Designing a nanobody against a RelE/ParE family toxin

The target is a type II toxin-antitoxin system RelE/ParE family toxin from Bacteroidota.

Target sequence: MEKVVKKVIYSSKFFNDLQTIYLYGYEALGSTIADIFQEKILHLTYGLSYQSYLYPECRHLATKTQIYRNIILDDYLIIYRIKSTKIKVLRVLHGSRKIKTIKAVKKIKTK

Starting nanobody, numbered sequentially along the chain: DVQLQASGGGSVQAGGSLRLSCVASQNIFKDSLSGWYRQVPGSQRERVALILQEYTFYAGSVEGRFTISRDNAKNSIYLQMNNLKPEDSAVYYCRAIYGGDYWGQGTQVTVSS

This is the structural model for those sequences.
């Protein structure tokens, strides 16, 4: 575990992604499964406050300092960025999304 | 360390309302993933509602009837439960994840038909 707890912040696009995933899961598998999956995503992303280096670099967003990382959960990628005091959760995308969409994650504004 | 104290449970008739409160010994709710879970004997605890920053999340079974809120000045989160049904009967637990995983002791909600 990391020595320093970092503040986790979330992009608005992440919450839009999360809503889309919830509605898809609700329609396909029902509310119980959709609720469980949504909580798992939220729990994993909040755990980044103390486990941000646990997950591998996002291979489509390579940098010298490996600051763009992803959690793989089933067929989804949860993409986040590490800064000195903050973790920003950027997107949660189906792994079949085009590489252009994944690479565009670098353009999400941080606050 | 952080302690959570849940209160506000009780017995009501179907269609009634209750408001649960959870107070923390430290000001942690502003920066935590926190919320309410419930448990019926013999089952695992299930999510009822979560709050993270300005965003709220609800179990499908309670959406539209329950509202989670946070008052940072009082170090508290709340669950307003309206239009209660017998299947809402459970022990309700508050939880906060803030450098650790903290649970309140629970408060019983009983809804009679």
């Amino acid at each position: 575990m990391e020595k320093v707890v970092k503040k986790v912040i979330y992009s608005s696009k992440f919450f839009n992604d999360l809503q889309t995933i919830y509605l898809y899961g609700y329609e396909a598998l029902g509310s119980t499964i959709a609720d469980i999956f949504q909580e798992k995503i939220l729990h994993l992303t909040y755990g980044l406050s103390y486990q941000s280096y646990l997950y591998p670099e996002c291979r489509h967003l390579a940098t010298k300092t490996q600051i763009y990382r992803n959690i793989i959960l089933d067929d989804y990628l949860i993409i986040y960025r590490i800064k000195s005091t903050k973790i920003k959760v950027l997107r949660v995308l189906h792994g079949s999304r085009k590489i252009k969409t994944i690479k565009a994650v670098k353009k999400i504004k941080t606050k | 360390d952080v302690q959570l104290q849940a209160s506000g449970g009780g017995s009501v008739q179907a269609g009634g309302s209750l408001r649960l409160s959870c107070v923390a010994s430290q000001n942690i709710f502003k920066d935590s993933l926190s919320g309410w879970y419930r448990q019926v004997p013999g089952s695992q605890r299930e999510r009822v509602a979560l709050i993270l920053q300005e965003y709220t999340f609800y179990a499908g079974s309670v959406e539209g009837r329950f509202t989670i809120s946070r008052d940072n000045a009082k170090n508290s989160i709340y669950l307003q439960m309206n239009n209660l049904k017998p299947e809402d009967s459970a022990v309700y637990y508050c939880r906060a994840i803030y450098g650790g995983d903290y649970w309140g002791q629970g408060t019983q909600v009983t809804v009679s038909s």

All structures and binding outcomes here come from computed models of the complex, not from measurements.

What happens on changing the nanobody's leucine 33 to tryptophan and aspartate 101 to glutamate?

Prediction: The variant is predicted to bind better and becomes the baseline. In CDR1, Leu33 lies against target Leu42 and Tyr46, whereas the larger Trp33 covers target Glu39 and Leu42. Framework Arg47 gains a salt bridge to that glutamate. Position 101 in CDR3 makes no lasting contact either way, so tryptophan is the likelier contributor, though it is not tested alone.

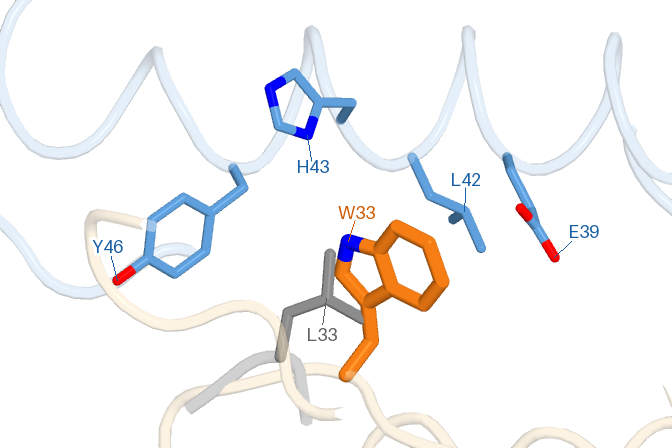
Leucine 33 to tryptophan, with the old side chain gray, the new one orange and target Glu39, Leu42, His43 and Tyr46 blue. The close-ups each come from a single predicted structure, whose polar contacts are dashed; the discussion ignores those that don't recur across predictions.

What about returning tryptophan 33 to leucine while changing tyrosine 98 to histidine?

Prediction: Predicted binding is weaker, and the baseline stands. Leu33 meets target Leu42 and His43 but leaves Glu39, which also loses its salt bridge to binder Arg47. Either ring at CDR3 position 98 only grazes target Tyr46.

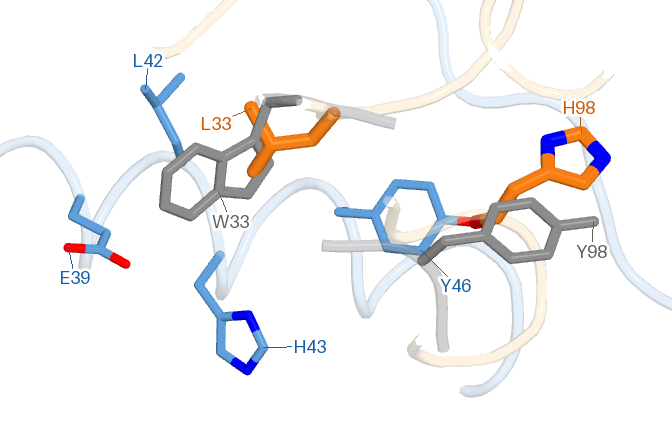
Tryptophan 33 to leucine and tyrosine 98 to histidine, near target Glu39, Leu42 and Tyr46.

How do tyrosine 55 to arginine and glycine 99 to asparagine fare?

Prediction: This pair is predicted to bind worse. In CDR2, Arg55 still rests on target Phe15, but in CDR3, Asn99 loses glycine's backbone hydrogen bond to target Tyr46. Either substitution could be responsible.

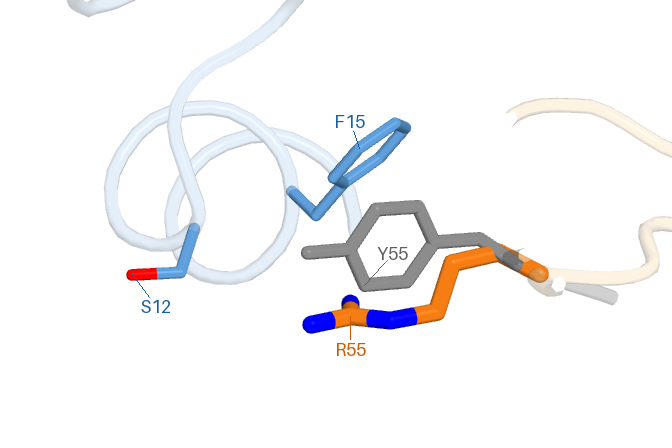
Tyrosine 55 to arginine, beside target Ser12 and Phe15.

What comes of changing tyrosine 98 to histidine and glycine 99 to histidine?

Prediction: Predicted binding is stronger, and both histidines join the baseline. Position 98 still brushes target Tyr46, and position 99 keeps its backbone hydrogen bond there. The benefit may be indirect: binder Leu52 moves from target Phe15 to Leu42, while binder Gln53 gains contact with target Ile9 and a hydrogen bond to the Tyr10 backbone.

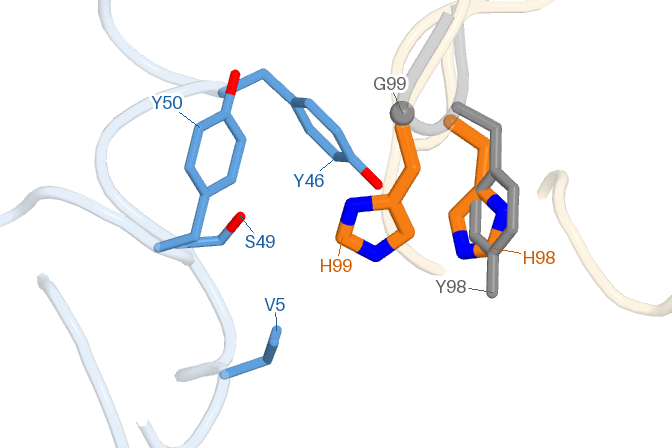
Tyrosine 98 and glycine 99 to histidine, near target Tyr46, Ser49 and Tyr50.

What follows from serine 32 to threonine with phenylalanine 57 to leucine?

Prediction: The variant is predicted to bind much worse. Thr32 stays against target Tyr46, but where Phe57 spans target Phe15, Leu18, Gln19 and Gln38, Leu57 scarcely reaches Leu18. The nanobody shifts, perhaps because leucine fits this broad patch poorly.

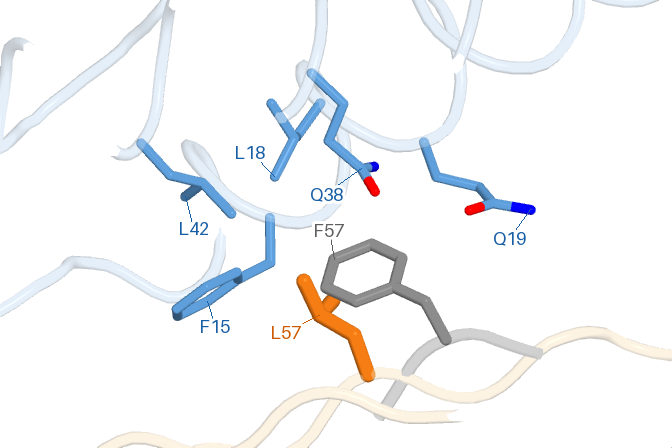
Phenylalanine 57 to leucine, among target Phe15, Leu18, Gln19 and Gln38.

How about tyrosine 55 to aspartate and threonine 56 to isoleucine?

Prediction: Predicted binding is far weaker, with no reliable placement of the nanobody. In the baseline, Tyr55 lies against target Ser12 and Phe15, which Thr56 just brushes. A short, charged aspartate plausibly suits that aromatic surface poorly.

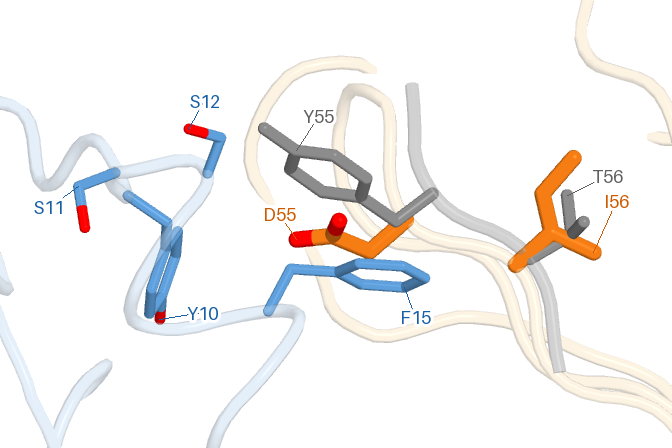
Tyrosine 55 to aspartate and threonine 56 to isoleucine, laid onto the earlier pose beside target Ser12 and Phe15.

What do tryptophan 33 to tyrosine and arginine 95 to tyrosine do?

Prediction: Together they weaken predicted binding. Tyr33 trades target Glu39 for Tyr46, and Tyr95 in CDR3 only skims target His43. Glu39 loses its salt bridges to both binder Arg95 and Arg47, suggesting that charge pairing matters here.

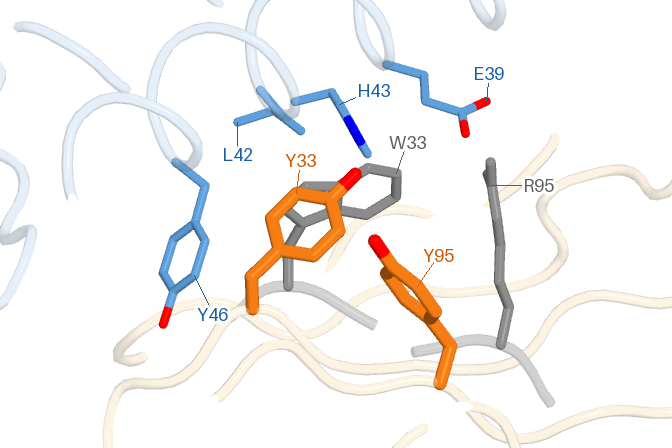
Tryptophan 33 and arginine 95 to tyrosine, near target Glu39, His43 and Tyr46.

What is the effect of aspartate 31 to arginine with tyrosine 55 to tryptophan?

Prediction: This variant is predicted to bind far worse and finds no dependable pose. Asp31 has only glancing contact with target Lys7 and Tyr46. Arginine might repel that lysine, or tryptophan might crowd target Ser12 and Phe15, but neither explanation is established.

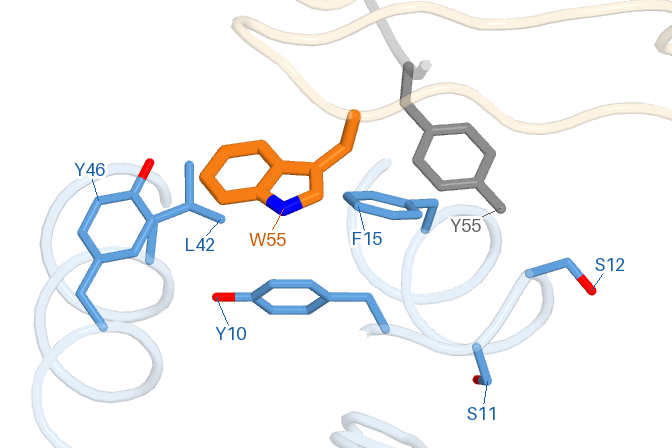
Tyrosine 55 to tryptophan, with target Tyr10, Ser12 and Phe15.

And glutamine 53 to glutamate with tyrosine 55 to lysine?

Prediction: Predicted binding is much weaker. Glu53 still touches target Tyr10 but loses the Ile9 contact and the hydrogen bond to the Tyr10 backbone, possibly because glutamate lacks glutamine's amide donor. Lys55 keeps target Phe15 but leaves Ser12.

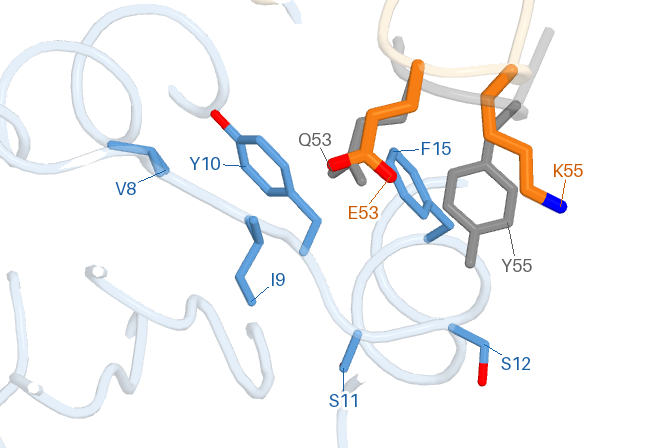
Glutamine 53 to glutamate and tyrosine 55 to lysine, along target Ile9, Tyr10, Ser12 and Phe15.

What happens with isoleucine 97 to histidine and histidine 98 to arginine?

Prediction: The pair is predicted to bind much worse. In the baseline, Ile97 leans on target His43 and His98 grazes target Tyr46. The variant's placement is too uncertain for contacts to explain the loss.

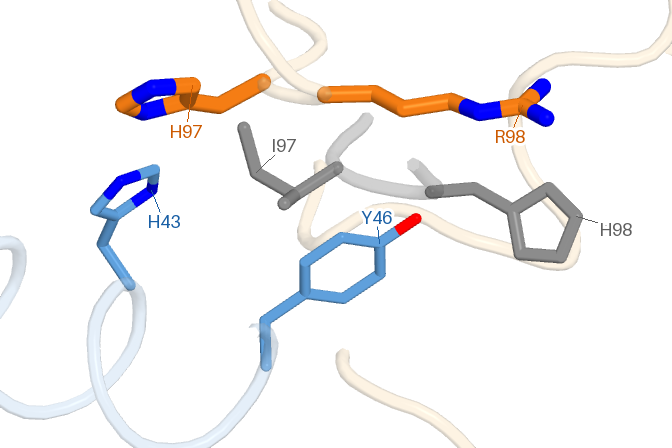
Isoleucine 97 to histidine and histidine 98 to arginine, beside target His43 and Tyr46.

How do aspartate 31 to glutamate and tyrosine 55 to leucine compare with the baseline?

Prediction: Predicted binding is weaker. Glu31 remains at the fringe, near target Lys7 and Tyr46. Leu55 holds target Phe15 but not Ser12, and binder Gln53 loses target Ile9 and its hydrogen bond to Tyr10. Hydrophobicity alone may be insufficient at position 55.

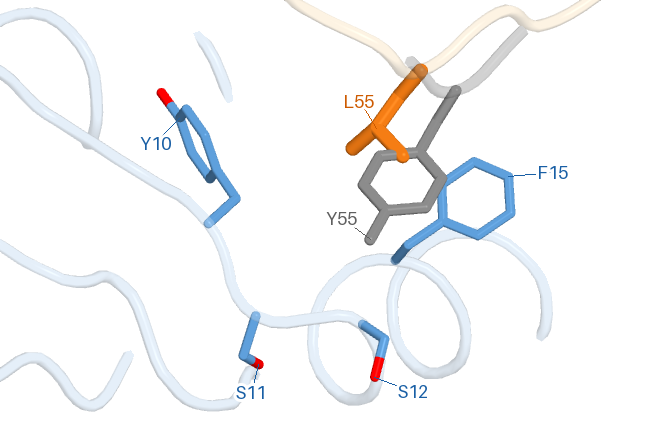
Tyrosine 55 to leucine, near target Tyr10, Ser12 and Phe15.

What about tryptophan 33 to phenylalanine and leucine 50 to isoleucine?

Prediction: The result is far weaker predicted binding. Phe33 keeps target Glu39 and Leu42 but loses His43, while Ile50 in CDR2 loosens the contact with target Leu42. The nanobody moves, and its Arg47 no longer pairs with target Glu39. Side-chain shape appears to matter even when the chemistry is similar.

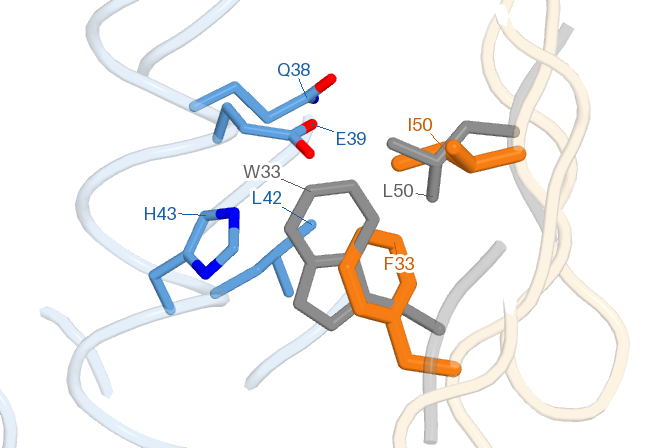
Tryptophan 33 to phenylalanine and leucine 50 to isoleucine, facing target Glu39, Leu42 and His43.

What results from tyrosine 55 to arginine with arginine 95 to alanine?

Prediction: The variant is predicted to bind worse. Arg55 retains target Phe15 without Ser12, and Ala95 cannot form a salt bridge to target Glu39. The pose changes, and binder Arg47 also loses its salt bridge to target Asp35.

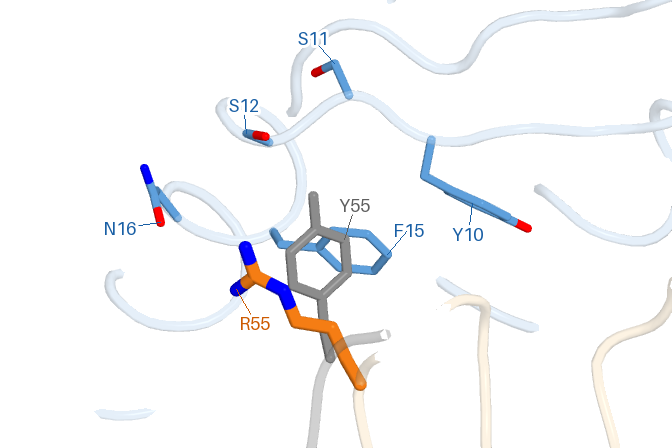
Tyrosine 55 to arginine, with target Ser12, Phe15 and Asn16.

How do phenylalanine 57 to threonine and isoleucine 97 to glutamate fare?

Prediction: This variant is predicted to bind better and becomes the baseline. Glu97 replaces isoleucine's nonpolar contact with a hydrogen bond to target His43, and also lies against Tyr46. Thr57 gives up the ring's broad packing and only brushes target Gln19, Tyr22 and Gln38, but binder Leu52, Gln53 and Glu54 close onto target Phe15. These gains seem to outweigh the losses, which include binder His99's backbone hydrogen bond to target Tyr46.

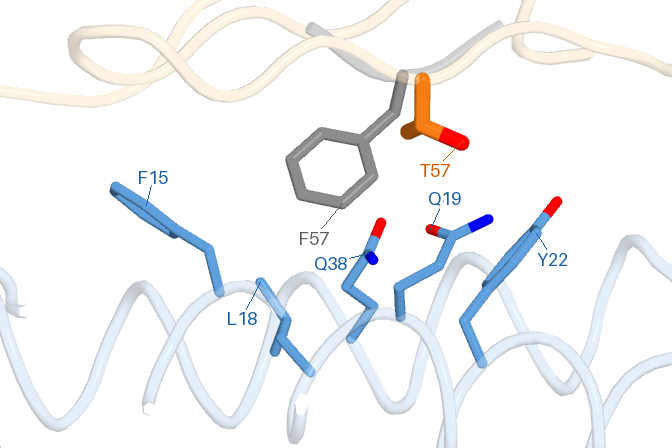
Phenylalanine 57 to threonine, among target Phe15, Gln19, Tyr22 and Gln38.

What comes of leucine 52 to tryptophan and histidine 99 to tryptophan?

Prediction: Predicted binding is much weaker, and no convincing complex forms. Leu52 nestles among target Tyr10, Phe15 and Leu42, where tryptophan may be too bulky. Replacing His99 could also disturb packing against target Tyr46 and Tyr50.

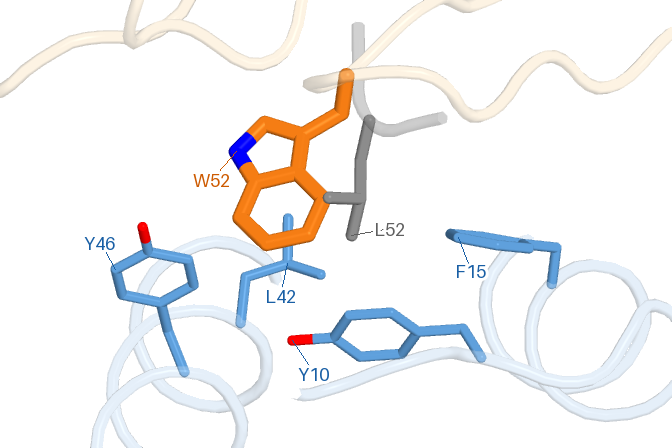
Leucine 52 to tryptophan, near target Tyr10, Phe15 and Leu42.

What do serine 32 to asparagine and glutamate 97 to valine do?

Prediction: The variant is predicted to bind far worse and cannot be placed reliably. Both original residues rest against target Tyr46, and valine's side chain cannot reproduce glutamate's hydrogen bond to target His43. Since nonpolar isoleucine is tolerated at 97 in earlier baselines, Asn32 may also contribute.

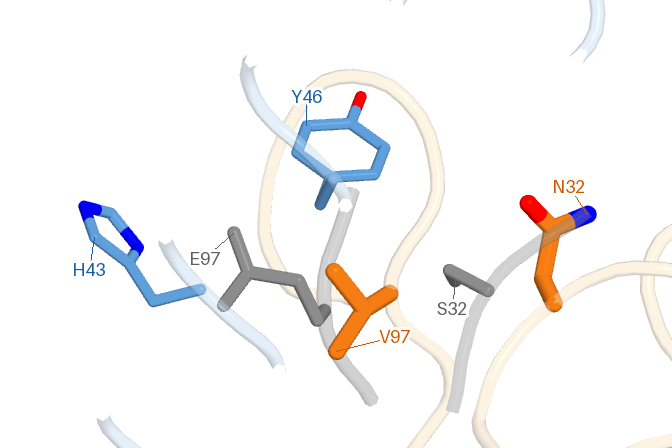
Serine 32 to asparagine and glutamate 97 to valine, beside target His43 and Tyr46.

Which design comes out best?

It carries Trp33, Thr57, Glu97, His98, His99 and Glu101, and is predicted to bind far better than the starting nanobody, with a confidently modelled interface.

Final sequence: DVQLQASGGGSVQAGGSLRLSCVASQNIFKDSWSGWYRQVPGSQRERVALILQEYTTYAGSVEGRFTISRDNAKNSIYLQMNNLKPEDSAVYYCRAEHHGEYWGQGTQVTVSS

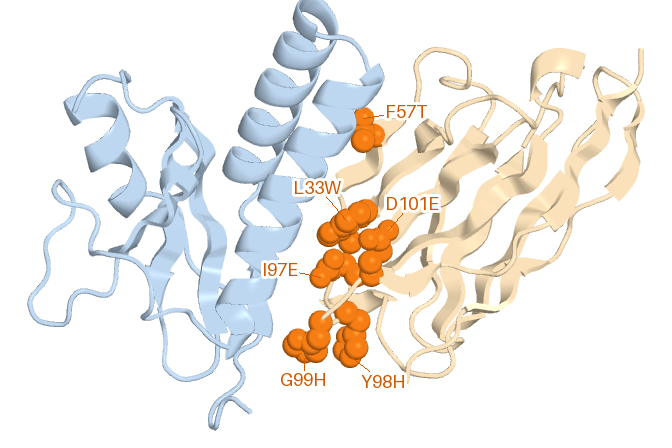
The final complex, with the target pale blue, the binder pale orange and side chains that differ from the start as orange spheres.

What does this target want from a binder?

The predictions favor positive charge opposite target Asp35 and Glu39, supplied by binder Arg47 and Arg95, with Tyr37 adding a hydrogen bond. They favor closely fitted hydrophobic side chains around target Leu42, namely binder Trp33, Leu50 and Leu52. Binder residues 52 to 55 cover target Phe15, and in the final design Tyr55 also hydrogen bonds to target Gln19 and Gln38. Around target His43, Tyr46 and Tyr50, the preference is for polar residues that pack or hydrogen bond: binder Ser32, Glu97, His98 and His99. Position 57 need not be aromatic, at least alongside Glu97.

The predictions disfavor replacing binder Tyr55, removing the charge at 95, shrinking Trp33 or enlarging Leu52. Because every substitution is made with a partner, these single-position lessons remain inferences.